# Designing a minibinder against a Planococcus peroxiredoxin family protein

The surface covered by this binder belongs to a peroxiredoxin family protein from Planococcus. It spans two helices and nearby loops, where alanine and methionine side chains lie among acidic and other polar groups.

Target sequence: MGKWSGGNKTVEQTKSTNIILFSGDYDKAMAAYIIANGAAAYDHKVTIFHTFWGLNALRKDNPPAVKKGFLERQFARMMPRGADKMGLSNMNMGGMGPKMIKQVIGKHNAMTMPQLIEMAQEQDINLVACTMTMDLLGLQQEELLDDVTYAGVAAYLADAEDGNVNLFI

Starting binder, 81 residues: MDERARARLARLYDRSKDPRQRRAAEELLESEELRAAYAAAIERMERRFGPSVTRSFASIARPRALLRLARRELRRLRRRQ

Computed backbone of the complex, before any changes:
């Protein structure tokens, strides 16, 4: 009989952290990526599922022009182009708040959003773009960063149902 | 890999109840190639993100995360050959 008995097998499974990033705010995205990078260092399997306004964190700084309908063009004009262009959830002050927080980040040698995303890629964090909300917002894959996985909510739920840390930001 | 990092790995090997973490620590401690790849990855991280962020990562990272980083860097170096 070569089978293990009991509980040691369950203790040895890799833990997972699964984050929905719904918010398009710089500070909330920063929090999500700080948590994700820390969890990866703790040897969690980490997934960040970007949905709705969170998709803006995955946009290229200078995305290629793609054909869009009228409403999708209005969304594209109003949405920030890339994680570094997102506003703050509080104290945005007409755009002055993000400039001030970036100076504080630099002063303390903390990571900016582009650096946090790069570190996430270096740690093989699974960056997922929600296909349904991409369709709703008129975002196409060529507008997003490389190394992004495309999936629907079912892929998130498959990860989260046995997940150790599940967050919505 | 410097002596402080090796000492930390040895402590993590001794204290860890997770055999996967113990195996990862052992693999790093026994392979000079993996330790060299890890050192290269840490130097890259320091150039990109600065010394403070790199020290924070090195202080909290578990052995399997360190091994994964080393293996990623080793694959990158081998592709350049």
């Amino acid at each position: 009989m070569g089978k293990w008995s009991g509980g040691n097998k369950t203790v040895e499974q890799t833990k997972s952290t699964n984050i929905i990033l719904f918010s398009g705010d710089y500070d909330k995205a920063m929090a999500a990526y700080i948590i994700a990078n820390g969890a990866a260092a703790y040897d969690h399997k980490v997934t960040i599922f970007h949905t709705f306004w969170g998709l803006n964190a995955l946009r290229k700084d200078n995305p290629p022009a793609v054909k869009k309908g009228f409403l999708e063009r209005q969304f594209a004009r109003m949405m920030p182009r890339g994680a570094d262009k997102m506003g703050l959830s509080n104290m945005n002050m007409g755009g002055m708040g993000p400039k001030m927080i970036k100076q504080v980040i630099g002063k303390h040698n903390a990571m900016t959003m582009p650096q946090l995303i790069e570190m996430a890629q270096e740690q093989d964090i699974n960056l997922v773009a929600c296909t349904m909300t991409m369709d709703l917002l008129g975002l196409q894959q060529e507008e997003l960063l490389d190394d992004v996985t495309y999936a629907g909510v079912a892929a998130y739920l498959a990860d989260a149902e046995d997940g150790n840390v599940n967050l919505f930001i | 890999m410097d002596e402080r990092a090796r000492a930390r790995l040895a402590r993590l090997y001794d204290r860890s109840k997770d055999p996967r973490q113990r195996r990862a620590a052992e693999e790093l401690l026994e392979s000079e190639e993996l330790r060299a790849a890890y050192a290269a990855a840490i130097e890259r991280m320091e150039r990109r993100f600065g010394p403070s962020v790199t020290r924070s990562f090195a202080s909290i990272a578990r052995p399997r995360a360190l091994l994964r980083l080393a293996r990623r860097e080793l694959r990158r170096l081998r592709r350049r050959q």

Every structure and binding effect described here comes from computation rather than measurement. Each candidate is made from, and compared with, the parent sequence, meaning the best design so far.

## The scaffold behind the interface

Q: What does R80A do at the end of binder helix 5?

A: Predicted affinity increases, and R80A enters the parent sequence. Neither side chain touches the target steadily. Elsewhere, binder R64 gains a hydrogen bond to target T14, and binder R72 gains one to the backbone of target E122, so any benefit is probably indirect.

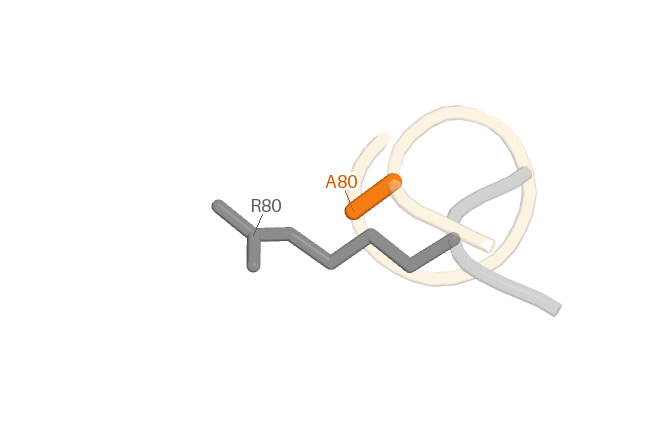
R80A has no target residue near enough to draw; close-ups show old side chains in gray, new ones in orange and target residues in blue. The close-ups each come from a single predicted structure, whose polar contacts are dashed; some don't hold up in repeat predictions, and the text doesn't count them.

Q: How does Y38M, in binder helix 3, fare?

A: It ranks lower. Neither residue has a stable target contact, so the interface offers no explanation. The aromatic ring may support the binder's own fold.

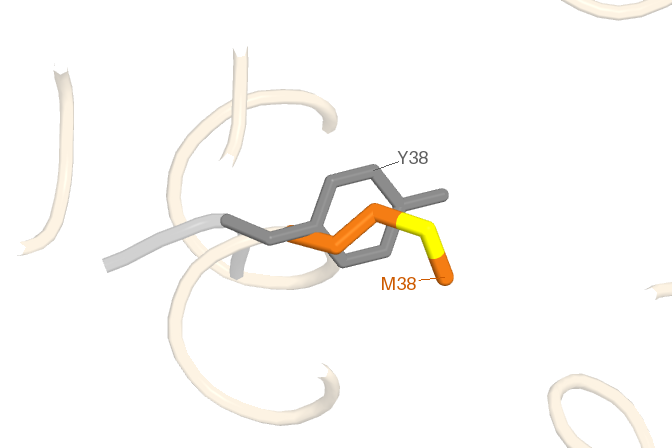
Y38M, with no target residue close enough to show.

Q: What follows from R8A in binder helix 1?

A: The substitution is predicted to be tolerated, with no gain, and is not kept. Position 8 engages the target in neither form. Binder R64 loses its hydrogen bond to target T14, suggesting that this bond matters little.

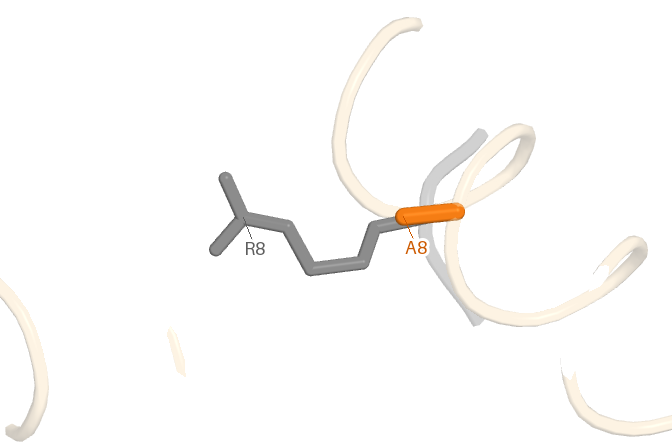
R8A, with no target residue in drawing range.

## The nonpolar center and its acidic rim

Q: What happens with I60M+A65G, in binder helices 4 and 5?

A: Predicted affinity decreases sharply. In the parent sequence, I60 rests against target G38 and A41, and binder A65 also meets A41. The candidate cannot be placed reliably on the target. Flexible methionine and helix-weakening glycine could each loosen this close fit.

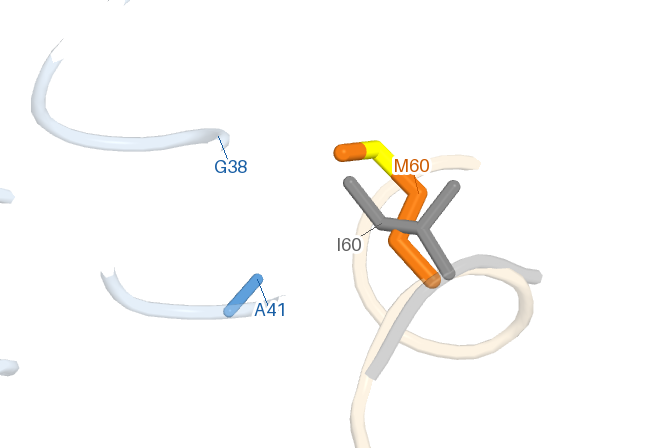
I60M beside target G38 and A41.

Q: How does V53K, which adds a charge to binder helix 4, compare?

A: It comes out behind in the prediction. Valine touches target M111 and M119, whereas lysine touches N109 and M111. Binder F57 gains contact with target Q123, and binder R72 loses its bond to the target E122 backbone. A compact nonpolar residue probably suits the methionines better.

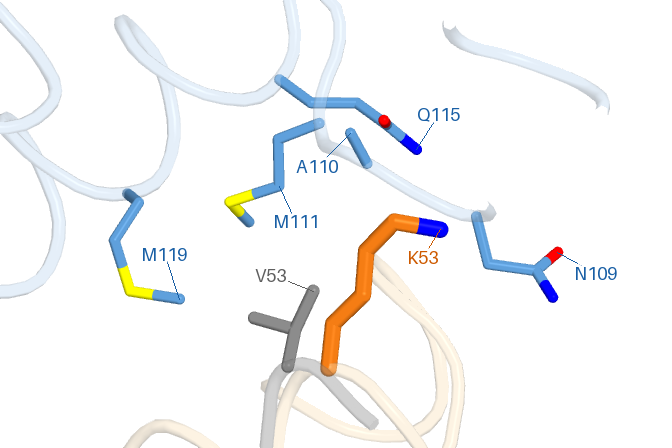
V53K with target N109, M111, Q115 and M119.

Q: What is the effect of F49M in binder helix 3?

A: The predicted effect is negative. Phenylalanine lies across target M111, Q115, E118 and M119, and methionine keeps all but Q115. The broad ring appears to cover this patch better than a narrow, flexible chain.

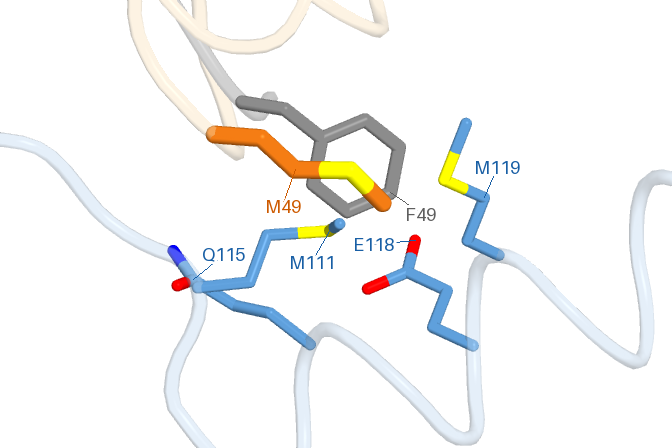
F49M against target M111, Q115, E118 and M119.

Q: Where does R64T+A65L, in binder helix 5, rank?

A: Far lower, with no dependable model of the complex. Binder R64 forms a salt bridge with target D43 and a hydrogen bond with target T14, and threonine lacks its reach and charge. Leucine may also crowd target A41, where binder A65 fits. Either substitution could be responsible.

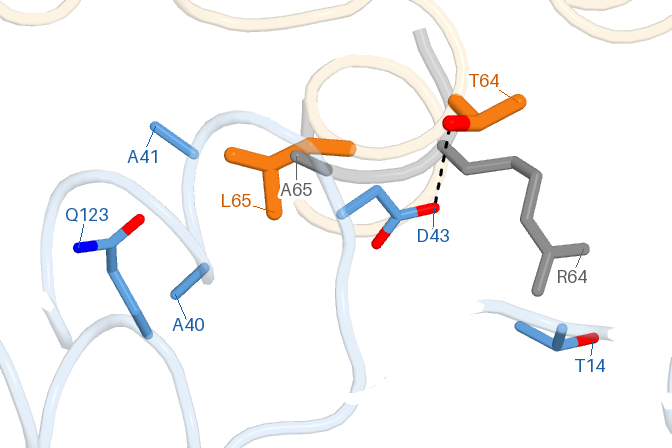
R64T+A65L near target T14, A40, A41 and D43.

Q: What about A61L+R62F, in the loop between binder helices 4 and 5?

A: The pair is predicted to be very damaging. In the parent sequence, A61 only grazes target A41, while R62 makes a backbone-to-backbone hydrogen bond with it and lies against target Y42 and D43. The candidate's placement is uncertain, but added bulk and lost charge near an aspartate are plausible causes.

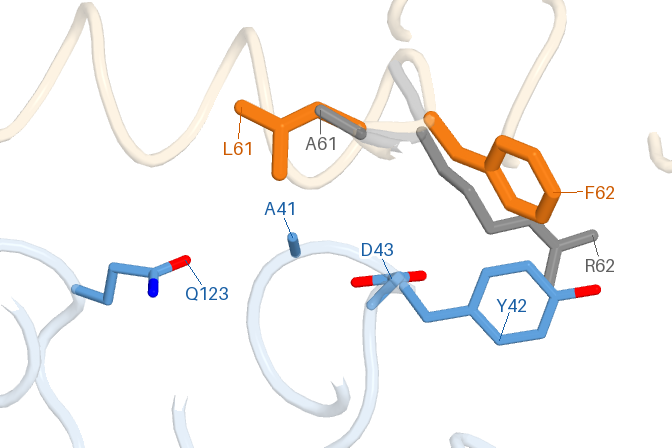
A61L+R62F laid onto the earlier design's pose, with target A41, Y42, D43 and Q123.

Q: What comes of reversing charges in binder helices 3 and 5 with R44D+R72E?

A: Predicted affinity decreases greatly, and no convincing bound arrangement emerges. Both arginines form salt bridges with target E122. Binder R72 also pairs with target D124 and hydrogen bonds to the backbone of target Q121 and E122. Acidic replacements would likely turn attraction into repulsion.

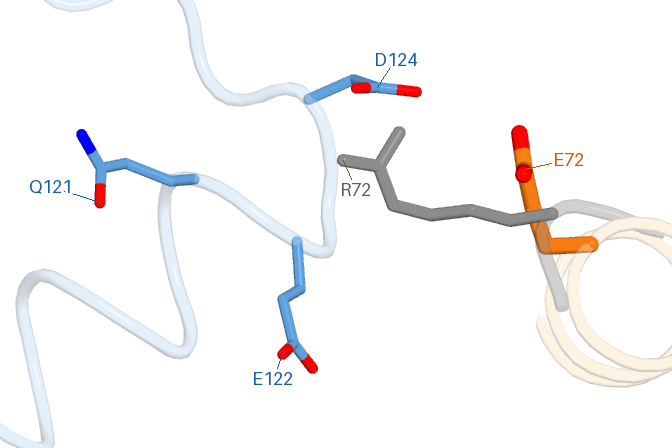
R72E facing target Q121, E122 and D124.

Q: And R76N, farther along binder helix 5?

A: It ranks about level, so the parent sequence stands. Asparagine gives up the salt bridge to target E122, and binder R72 loses its bond to that residue's backbone. Both seem dispensable, perhaps because binder R44 and R72 still pair with the glutamate.

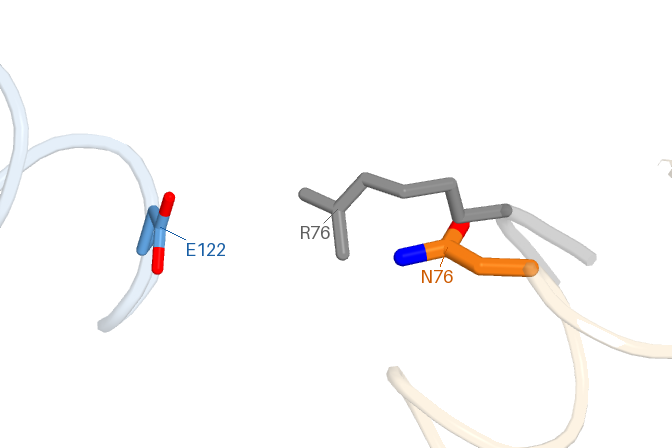
R76N near target E122.

## The binder loop and its flanking helices

Q: How does the loop substitution R62L do alone?

A: It ranks lower. Leucine preserves the backbone bond to target A41 and the contacts with target Y42 and D43, though binder R64 loses its bond to target T14. Since R8A loses that bond without cost, the missing positive charge near target D43 is the likelier cause.

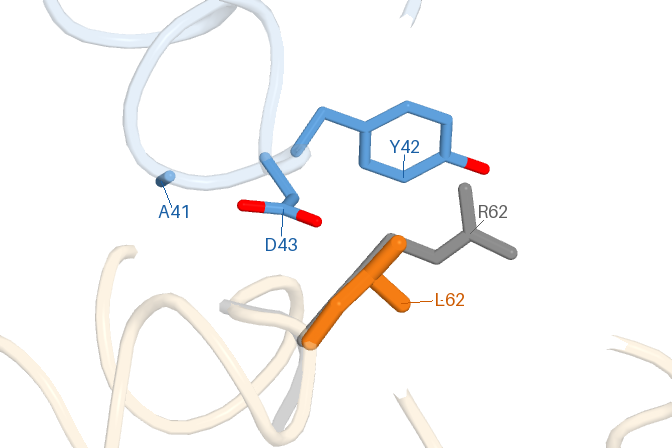
R62L alongside target A41, Y42 and D43.

Q: What does F57V+R64Q do in binder helices 4 and 5?

A: Its predicted effect is strongly negative, and its position on the target is unresolved. Binder F57 spans target A41 and M119, a gap valine may be too short to bridge. Neutral glutamine cannot replace the salt bridge from binder R64 to target D43. The two effects cannot be separated here.

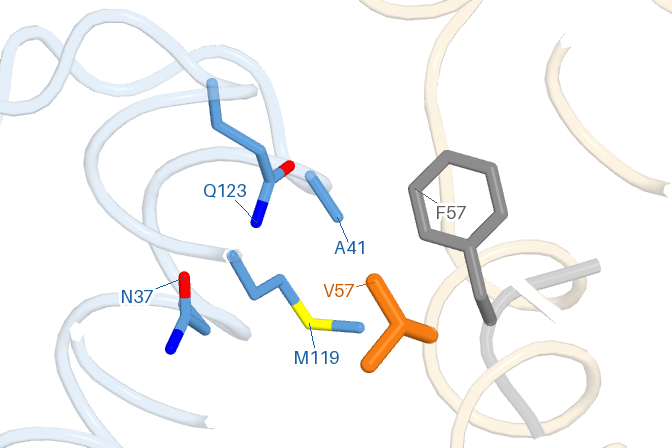
F57V among target N37, A41, M119 and Q123.

Q: How does R44H+R62Q, in binder helix 3 and the loop, turn out?

A: Predicted affinity decreases. Histidine only brushes target E122, where arginine makes a salt bridge, and binder R72 loses its bond to that residue's backbone. Glutamine retains the loop's contacts with target A41, Y42 and D43. Less positive charge opposite the acidic rim may explain the decline.

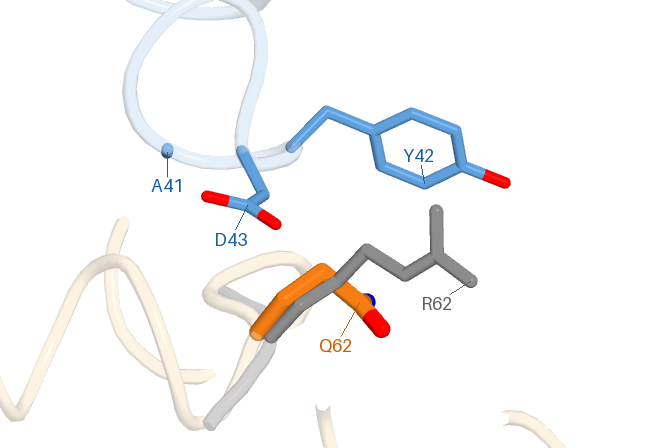
R62Q next to target A41, Y42 and D43.

Q: What is predicted for F57M+R62H, in binder helix 4 and the loop?

A: It comes out far behind, without a trustworthy bound structure. It removes both the ring between target A41 and M119 and the arginine along target Y42 and D43. Other replacements at 62 can keep the binder seated, which casts suspicion on F57M, but histidine is untested alone.

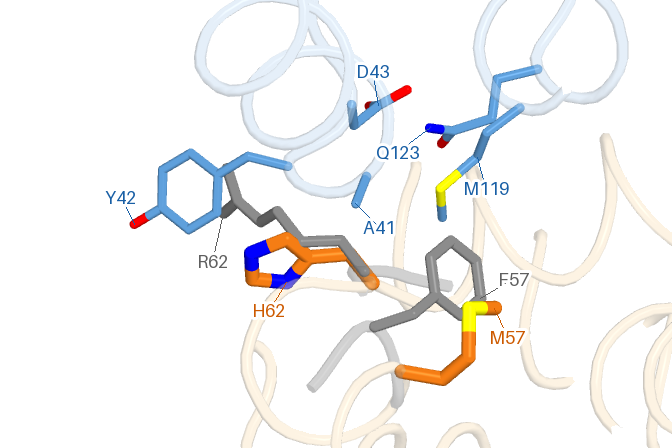
F57M+R62H overlaid on the earlier design's pose, with target A41, Y42, D43 and M119.

Q: Where does R62I+R64Y, in the binder loop and helix 5, land?

A: It ranks much lower, and its binding geometry is unclear. Both original arginines touch target D43, with R64 supplying a salt bridge. Two bulky, uncharged replacements probably complement that aspartate poorly.

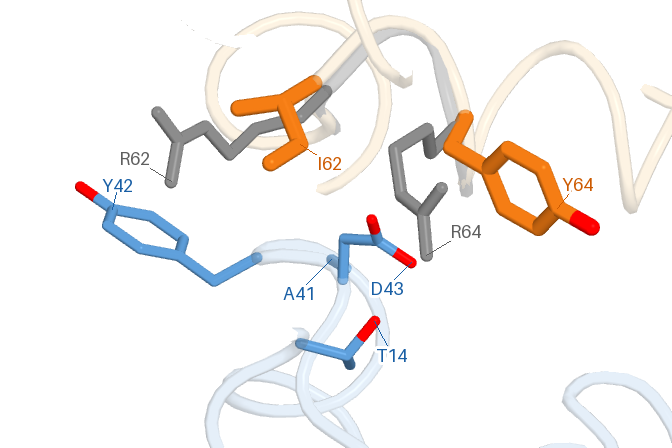
R62I+R64Y with target T14, A41, Y42 and D43.

## Helix 3 and the loop after helix 1

Q: What results from S16T+M45F, in the binder's first loop and helix 3?

A: Predicted affinity increases greatly, and both substitutions join the parent sequence. Position 16 has no persistent target contact either way. Binder M45 touches target M119, while F45 reaches both M119 and E122. Binder F57 meanwhile trades target M119 for Q123. The new ring may fill this space more fully, although no candidate isolates it from S16T.

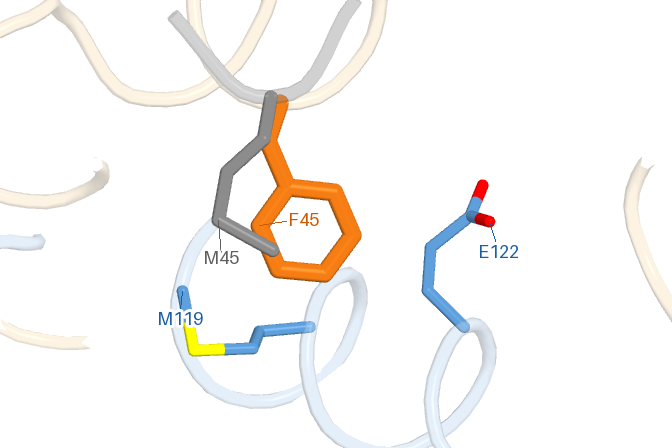
M45F against target M119 and E122.

Q: How does K17G+Y38M, in the same binder loop and helix, compare?

A: It falls behind the new parent sequence in the prediction. Neither position contacts the target steadily, before or after. Binder R20 gains contact with target Q13, and binder F57 loses target Q123. Y38M also ranks lower alone and may contribute here, while the role of K17G is unknown.

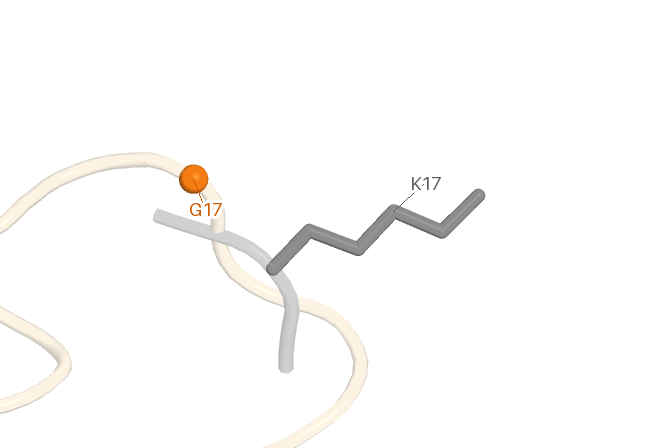
K17G, with no target residue near enough to appear.

## The whole interface

The best design is S16T+M45F+R80A. It ranks far higher than the start, and its interface is predicted with confidence.

Final sequence: MDERARARLARLYDRTKDPRQRRAAEELLESEELRAAYAAAIERFERRFGPSVTRSFASIARPRALLRLARRELRRLRRAQ

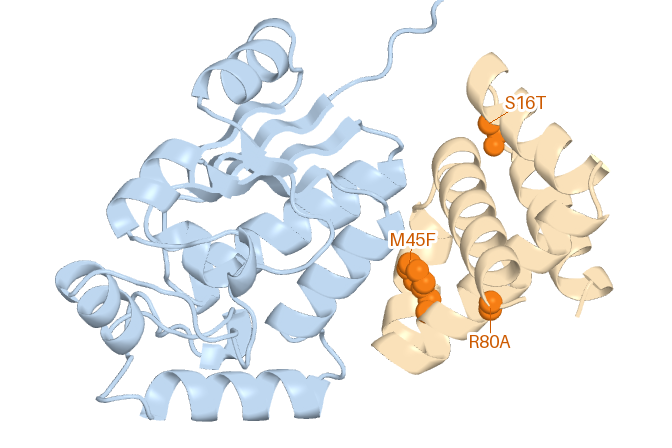
The final complex, with the target in pale blue, the binder in pale orange and the side chains changed by S16T+M45F+R80A as orange spheres.

The predictions favor a nonpolar center. Binder F45 and F49 place aromatic rings over the region around target M119, and compact V53 meets target M111. Binder F57, I60 and small A65 surround target A41. The evidence for positions 45, 57, 60 and 65 comes only from paired substitutions.

Around that center, they favor positive charge: binder R62 and R64 near target D43, joined by the untested R68, and binder R72 beside target E122 and D124. Binder R76 appears more forgiving.

The changes to avoid, by these predictions, are acidic residues opposite the acidic rim, loss of the arginines near target D43, lysine against the methionine patch, and smaller side chains in place of the interface rings. Binder Y38 is also best retained, despite having no lasting target contact.